The target was a bacterial BRCT domain-containing protein, or possibly a single domain of it. The site was a mostly helical surface, where a helix near the start of the chain lay beside the C-terminal helix and its short tail.

Here is the target sequence: MISGKSFAFTGEMTTMSRKHAQEEVLRRGGSIPSSVTRELDFLVVGSKNSPLINNGNGKKGKKLRKVEELNQRGDKIQIITEGQFIDMLQVEM

The binder was an antibody Fv, which began with these heavy and light chains: VH: QITLKESGPTLVKPTQTLTLTCTVSGFLLADGIMHWIRQPPGKALEWLGVISTFGRTAYNAAFMSRLTITKDNSKNQVVLTMNNMDPVDTATYYCARTLGIKFYFDYWGQGTLVTVSS VL: DIQMTQSPSSLSASVGDRVTITCKASQDIRYYLAWYQQKPGKAPKLLIYDASNRATGVPDRFSGSGYGTDFTFTISSLQPEDIATYFCQQSFVFPLTFGQGTKLEIK

This is the structural model for those sequences.
């Protein structure tokens, strides 16, 4: 259910721009917080250019590392693929 | 060439369960967003529900207690099951496709008339 | 649920006439509106999407306009093959909903 849920995005998407993805969340009643916090419901990971470790540079995956740290402390942020996100858009409007 | 074709019984008795199959060709069903829509004689089209590329569903609340949509990607088939049929459910039933999340129906099946009567 | 109210319910016109059909949504749907043509015994055919864009292969005489709640579909010069029922559909929220249609006949 997108309505009432918060979404953050990391990595490049292949299906649509990040701005377009955020607009689709907003029109379905979801929210786009300015930062990743323990209150985040979903982190969407873009599927462009395999998400293998971008060793050492830190640019890609900063939000993912933050979410993983929060989850290790017991938070329940769901990490979903771009494909899972697109599937949510197909059945939740 | 993309085609969709509905098949199944054309006459159903009240209280029986309707099962319709939509067979697709010309595209991979795994990539398609598929819907069932019906049209009672002389009335507006009614959207019944959708099945996503990953096989998840959403149903029109008016029908959801008795409606199930499934698919088998390997057979290129989408199946509608509707329980407890009533004469008011007499309609032409269509399967249709949307491409992407804008939900405009670019391809429709020819439709099949299902009559519900004693 | 968003109700789509279409008018007129039927219309009789001569070849060459300009035909106008309207569709009103019960709440703001922005531009998320399509128009379909349905000939007797046939499946609907998409003519207009996003309120004003013609689908591929649709003749220029078909057009649509509107934003928000009030939408118009126009046939600029009616042809004999345009005998059909025309209806609108909103794609803004589920359940997807349709106008009841306008039956168009030639005089």
């Amino acid at each position: 259910m997108i309505s009432g849920k918060s979404f953050a995005f990391t990595g490049e998407m292949t299906t649509m721009s990040r701005k377009h993805a955020q607009e689709e969340v907003l029109r379905r009643g979801g929210s786009i917080p300015s930062s990743v916090t323990r209150e985040l419901d979903f982190l969407v990971v873009g599927s462009k250019n395999s998400p293998l470790i971008n060793n050492g540079n830190g640019k890609k995956g900063k939000k993912l590392r933050k979410v993983e740290e929060l989850n290790q402390r017991g938070d329940k942020i769901q990490i979903i693929t771009e494909g899972q996100f697109i599937d949510m858009l197909q059945v939740e409007m | 060439q993309i085609t969709l074709k509905e098949s199944g019984p054309t006459l159903v008795k009240p209280t029986q369960t309707l099962t319709l199959t939509c067979t697709v060709s010309g595209f991979l069903l795994a990539d398609g967003i598929m819907h069932w829509i019906r049209q009672p004689p002389g009335k507006a089209l009614e959207w019944l529900g959708v099945i996503s590329t990953f096989g998840r569903t959403a149903y029109n609340a008016a029908f959801m207690s008795r409606l199930t949509i499934t698919k088998d990607n390997s057979k290129n088939q989408v199946v509608l099951t509707m329980n407890n049929m009533d004469p008011v459910d007499t309609a032409t039933y269509y399967c249709a496709r949307t491409l992407g999340i804008k939900f405009y129906f670019d391809y429709w099946g020819q439709g099949t008339l299902v009559t519900v009567s004693s | 649920d968003i109700q789509m109210t279409q008018s007129p319910s039927s219309l009789s016109a001569s070849v060459g006439d300009r035909v106008t059909i309207t569709c009103k949504a019960s709440q703001d749907i922005r531009y998320y509106l399509a128009w379909y043509q349905q000939k007797p015994g046939k499946a609907p055919k998409l003519l207009i999407y996003d309120a004003s864009n013609r689908a591929t292969g649709v003749p220029d005489r078909f057009s649509g306009s509107g934003y928000g709640t009030d939408f118009t579909f126009t046939i600029s010069s009616l042809q004999p093959e345009d005998i059909a029922t025309y209806f609108c559909q909103q794609s803004f929220v589920f359940p997807l909903t349709f106008g009841q249609g306008t039956k168009l006949e030639i005089k």

Every structure here was computed rather than measured, and each edit's effect was inferred from a model's assessment of the predicted interface. Numbering runs sequentially along each chain. I'll mark antibody residues as heavy or light, so any residue without that label belongs to the target.

In the starting model, heavy Ile33, Ser52, Thr53, Ile101 and Phe103 gathered around the target's Gln90. Heavy Ser52, Phe54 and Arg56 made polar contacts with target Asp87, and heavy Ala58 rested against target Val91. Light Tyr32 and Phe92 met target Arg27, while light Phe94 lay along the tail. Each trial made one edit to the best design so far, which I'll call the incumbent.

The first trial, heavy A58W, was predicted to impair binding severely. The alanine, in CDR-H2, had set its methyl group against target Val91. With tryptophan there, the antibody could not be placed reliably, so I have no new contacts to describe. The indole may simply have been too large for the space.

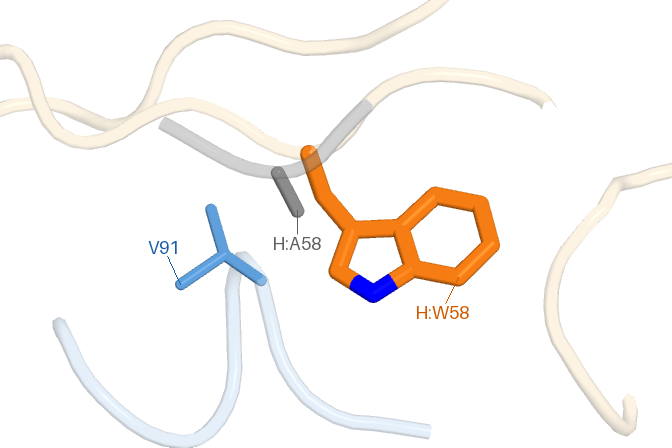
Heavy A58W beside target Val91, with the old side chain in gray, the new one in orange and the target in blue. The close-ups each come from a single predicted structure, whose polar contacts are dashed; the text counts only contacts that most of the models share.

Heavy S52H, in the same loop, had a strongly negative predicted effect. The serine had formed a hydrogen bond with target Asp87 while fitting against Gln90. The histidine variant gave no trustworthy complex, perhaps because a ring could not fit where a small hydroxyl had served.

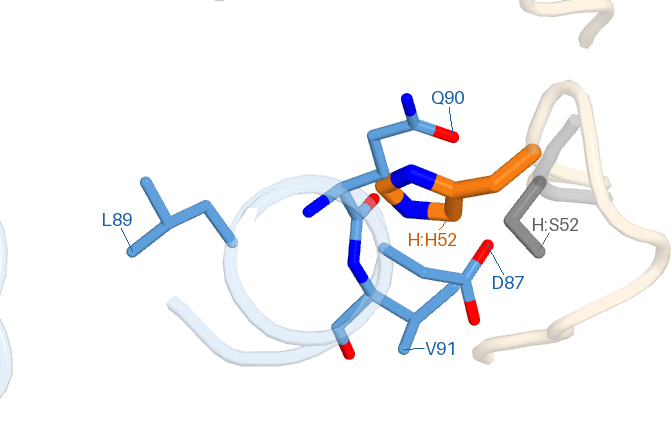
Heavy S52H, superimposed on the earlier design's pose, with target Asp87, Leu89, Gln90 and Val91.

Heavy F54R left predicted binding about the same, and the incumbent stayed. This CDR-H2 phenylalanine had covered target Gly83, Gln84 and Asp87, with a backbone hydrogen bond to the aspartate. Arginine only rested against Asp87, forming no salt bridge. The ring's wider coverage was apparently dispensable.

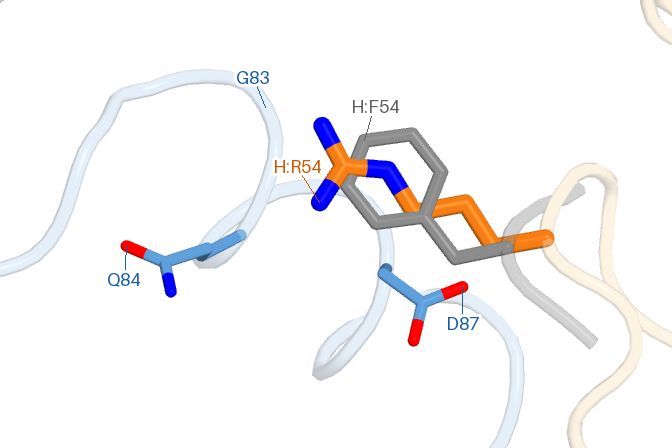
Heavy F54R with target Gly83, Gln84 and Asp87.

Light V93K, in CDR-L3, was predicted to improve binding, and the variant became the incumbent. Valine had only grazed target Met93, and lysine did the same, so the contacts did not explain the gain. A positive charge might have suited the target's acidic C-terminal stretch, but that is conjecture.

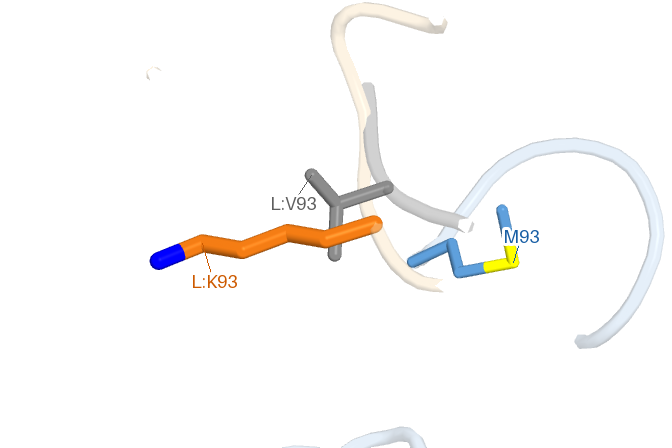
Light V93K next to target Met93.

With that lysine carried forward, heavy F54Q made no appreciable difference to predicted binding and was set aside. Phenylalanine had touched target Gly83 and Asp87 in the incumbent, whereas glutamine reached only Asp87. Two polar replacements had now been tolerated, suggesting that this position did not require an aromatic ring.

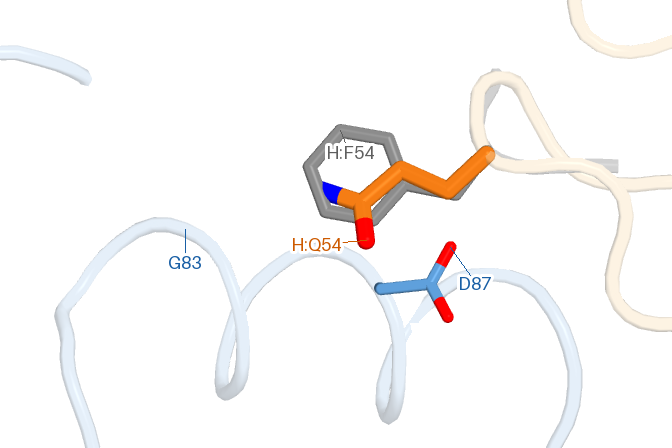
Heavy F54Q with target Gly83 and Asp87.

The predicted effect of heavy R56Q was roughly neutral, so the incumbent stood. This CDR-H2 arginine had formed salt bridges with target Asp87 and Glu92 and leaned on Val91. Glutamine kept just the Val91 contact. Elsewhere, heavy Thr53 gained a hydrogen bond to target Asp87 and light Phe94 reached target Glu92, while light Ser91 lost its backbone bond to target Arg27. Either the salt bridges were worth little, or the new contacts made up for them.

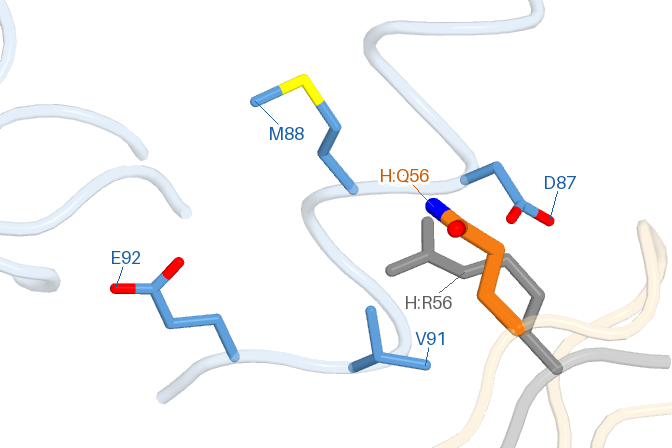
Heavy R56Q among target Asp87, Met88, Val91 and Glu92.

Next came light S91D, and this variant was predicted to bind more tightly, making it the new incumbent. The serine's backbone, in CDR-L3, had hydrogen-bonded to target Arg27, whereas aspartate only brushed Arg27 and Met93. Meanwhile, heavy Gly100 gained a backbone hydrogen bond to target Gln90, and heavy Thr53 and Ile101 stopped packing against that residue. The benefit may have come from this rearrangement, or from having a negative charge near the target's arginine, although no salt bridge appeared.

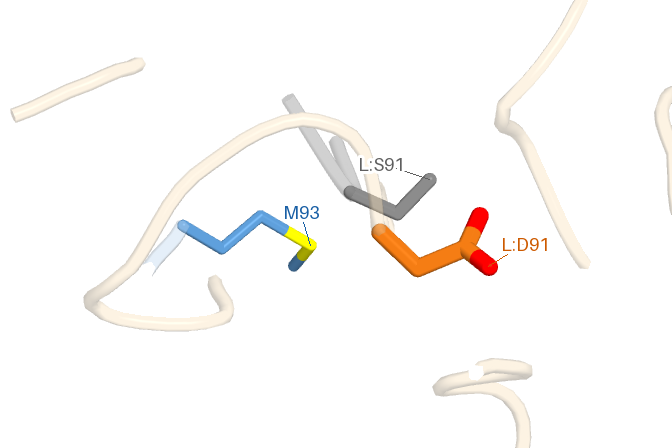
Light S91D near target Met93.

On that background, heavy F103Y was predicted to impair binding. The CDR-H3 phenylalanine had lain against target Gln90 and Met93. Tyrosine kept both contacts and added a hydrogen bond to the backbone of target Leu89, and heavy Thr53 gained one to target Asp87. Why didn't the extra bonds help? The contacts gave no answer, though the added hydroxyl may have been costly to bury in a snug space.

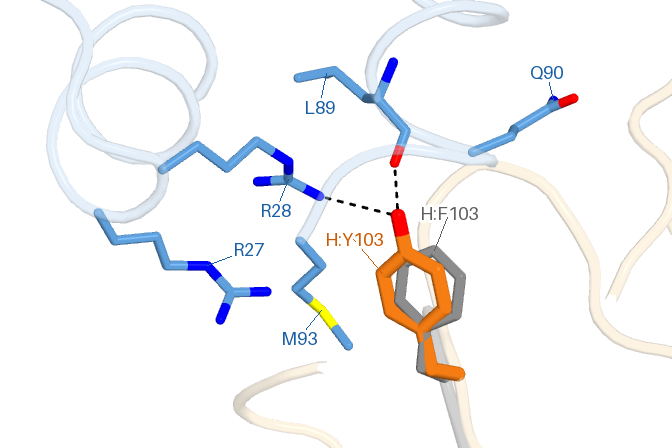
Heavy F103Y with target Arg27, Arg28, Leu89, Gln90 and Met93.

Heavy A58W then came up again, now alongside both light-chain edits, and the variant was predicted to bind far more weakly. This time there was a complex to inspect. Tryptophan touched target Val91, just as alanine had, and heavy Thr53 gained a hydrogen bond to target Asp87. All that bulk found no new partner, which was consistent with a position short of room.

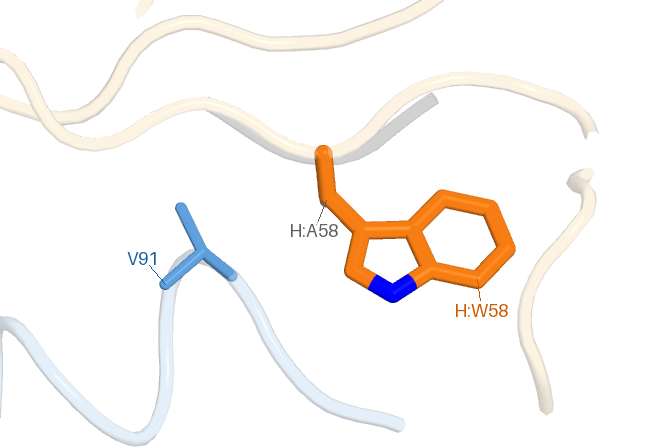
Heavy A58W against target Val91.

For heavy R56G, the predicted effect was negative. Arginine had supplied a salt bridge to target Asp87 and packing against Val91, which glycine hardly reached. The neighbours suffered too: heavy Ser52 and Phe54 lost their hydrogen bonds to target Asp87, and heavy Phe54 left target Gly83. Since glutamine had been tolerated, I would suspect lost packing or a looser loop before the missing charge.

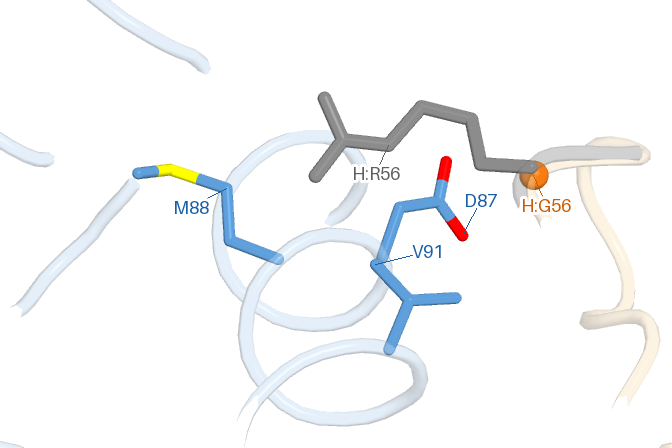
Heavy R56G with target Asp87, Met88 and Val91.

Heavy A58V was predicted to impair binding. Valine preserved alanine's contact with target Val91, but heavy Ser52 no longer packed against target Gln90, and heavy Phe54 lost both its contact with target Gly83 and its backbone bond to Asp87. Even a modest, branched enlargement seemed to nudge CDR-H2 out of place.

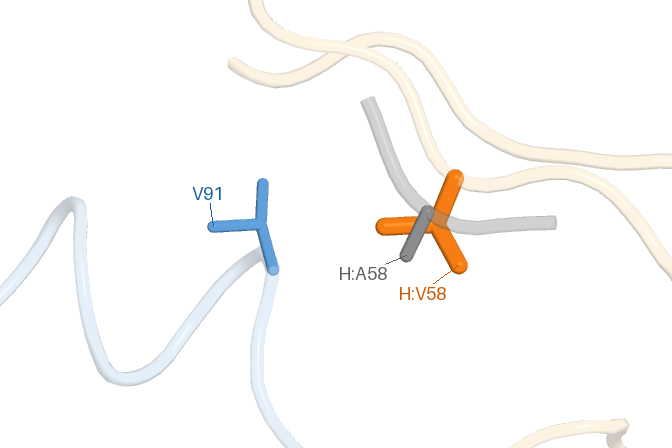
Heavy A58V facing target Val91.

In CDR-H1, heavy I33Y had a strongly negative predicted effect. Isoleucine had sat against target Gln90, and with tyrosine no dependable binding arrangement emerged. Given how many antibody residues converged on that glutamine, a large, rigid ring plausibly crowded them.

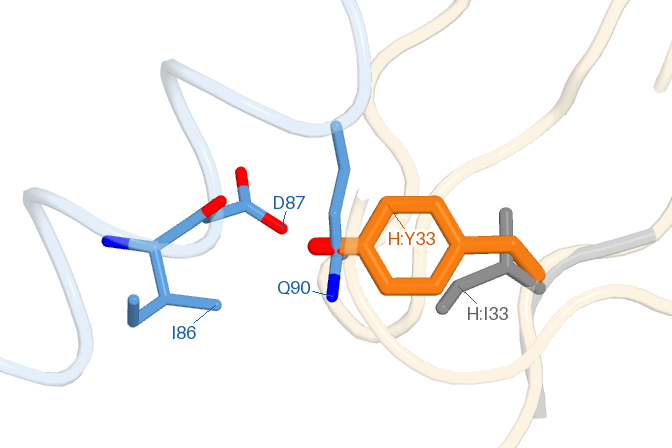
Heavy I33Y, superimposed on the earlier design's pose, with target Ile86, Asp87 and Gln90.

With heavy F103W, the antibody was predicted to bind more weakly. Tryptophan retained phenylalanine's contacts with target Gln90 and Met93, reached Leu89 and hydrogen-bonded to the Gln90 backbone. Heavy Thr53 also picked up a bond to target Asp87. As with tyrosine, a larger ring bearing a polar group added contacts yet fared worse, so the plain phenyl ring was probably the better fit.

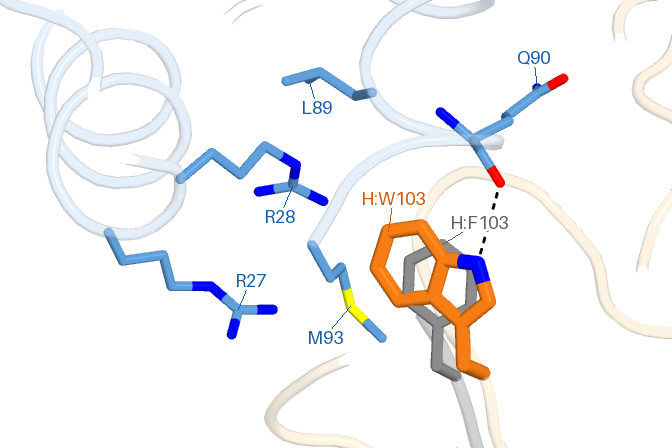
Heavy F103W among target Arg27, Arg28, Leu89, Gln90 and Met93.

Heavy R56W was predicted to impair binding greatly. Tryptophan spread across target Asp87, Met88 and Val91, giving up arginine's salt bridge. As with glycine, heavy Ser52 and Phe54 lost their hydrogen bonds to target Asp87, and the contact with Gly83 disappeared. Glutamine had spared those interactions, which suggested that the loop preferred a slender, flexible side chain here.

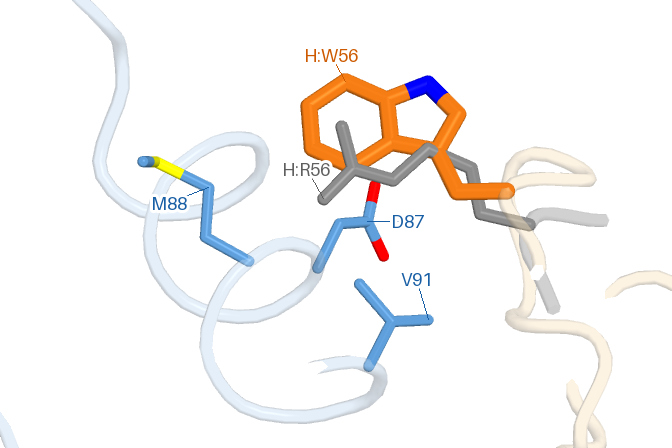
Heavy R56W beside target Asp87, Met88 and Val91.

Over in CDR-L1, light Y32E gave a variant predicted to bind much more weakly. Tyrosine had hydrogen-bonded to target Glu24 and lain against Arg27. Glutamate exchanged those contacts for a salt bridge with Arg27, and heavy Ile101 lost touch with target Met16. An ion pair was apparently a poor substitute for the ring, and the new charge may also have been repelled by target Glu24.

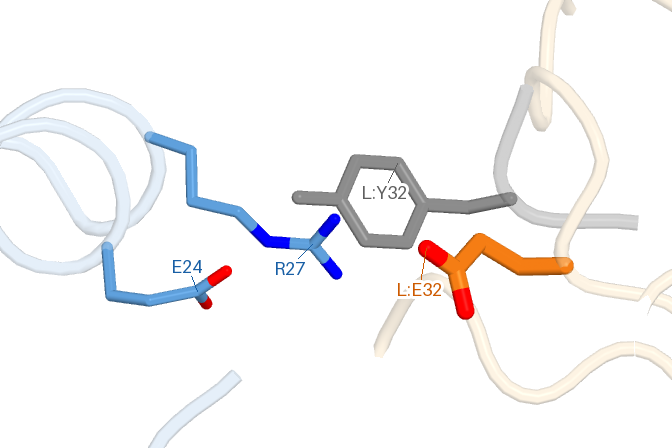
Light Y32E with target Glu24 and Arg27.

The predicted effect of light F92T was sharply negative. The phenylalanine's backbone had hydrogen-bonded to target Arg27, but threonine merely skimmed Arg27 and Met93. The backbone bonds from light Phe94 to target Met93 and from heavy Gly100 to target Gln90 also vanished, although heavy Thr53 regained its packing on that glutamine. The ring may have acted indirectly, by holding CDR-L3 in shape.

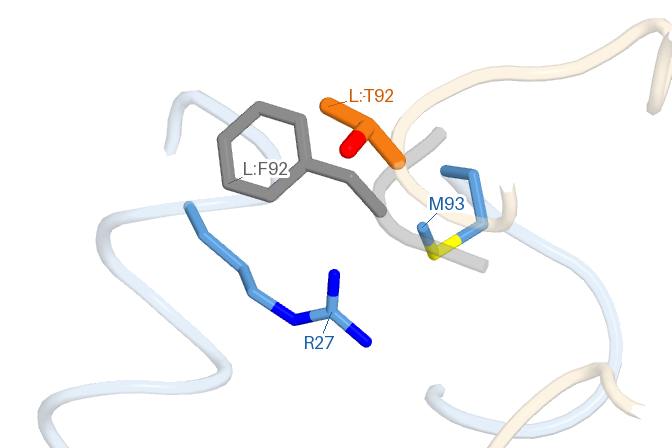
Light F92T near target Arg27 and Met93.

Heavy I33V was predicted to improve binding, and this variant replaced the incumbent. Valine, one carbon smaller than isoleucine, still rested against target Gln90, and heavy Thr53 gained a hydrogen bond to target Asp87. That bond had also appeared in losing variants, so it was unlikely to be the whole explanation. Taken with the tyrosine result, the gain suggested that a smaller side chain eased the fit.

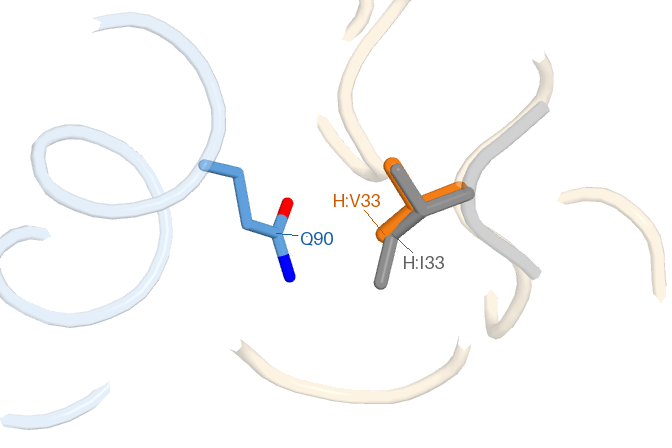
Heavy I33V against target Gln90.

That left the overall best design, carrying light V93K, light S91D and heavy I33V. It was predicted to bind far more tightly than the start, and its interface was modelled with confidence.

Here is its sequence: VH: QITLKESGPTLVKPTQTLTLTCTVSGFLLADGVMHWIRQPPGKALEWLGVISTFGRTAYNAAFMSRLTITKDNSKNQVVLTMNNMDPVDTATYYCARTLGIKFYFDYWGQGTLVTVSS VL: DIQMTQSPSSLSASVGDRVTITCKASQDIRYYLAWYQQKPGKAPKLLIYDASNRATGVPDRFSGSGYGTDFTFTISSLQPEDIATYFCQQDFKFPLTFGQGTKLEIK

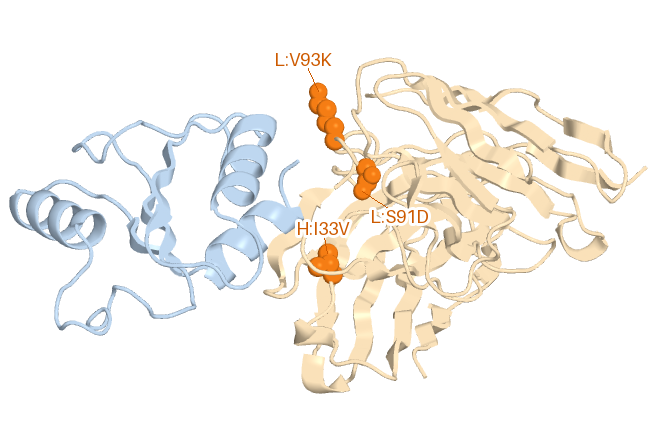
The whole final complex, with the target in pale blue, the antibody in pale orange and the side chains that differ from the start as orange spheres.

So what did this target want from a binder? The predictions favored a close, uncrowded fit around its Gln90 and Val91: valine at heavy 33, alanine at heavy 58 and phenylalanine at heavy 103, with the backbone of heavy Gly100 bonding to the glutamine. At target Asp87, they favored the small hydrogen-bonding heavy Ser52, joined in the best design by heavy Thr53. Heavy 56 suited a long, flexible polar side chain, charged or not, and heavy 54 accepted both polar replacements.

Along the target's Arg27 and tail, the predictions favored keeping the aromatic light Tyr32 and Phe92, with light Phe94 pairing backbone to backbone with target Met93. Aspartate at light 91 and lysine at light 93 helped despite scant direct contact. The predictions argued against extra bulk at heavy 33, 52, 58 and 103, against glycine or tryptophan at heavy 56, and against trading a well-fitting ring for a new hydrogen bond or salt bridge.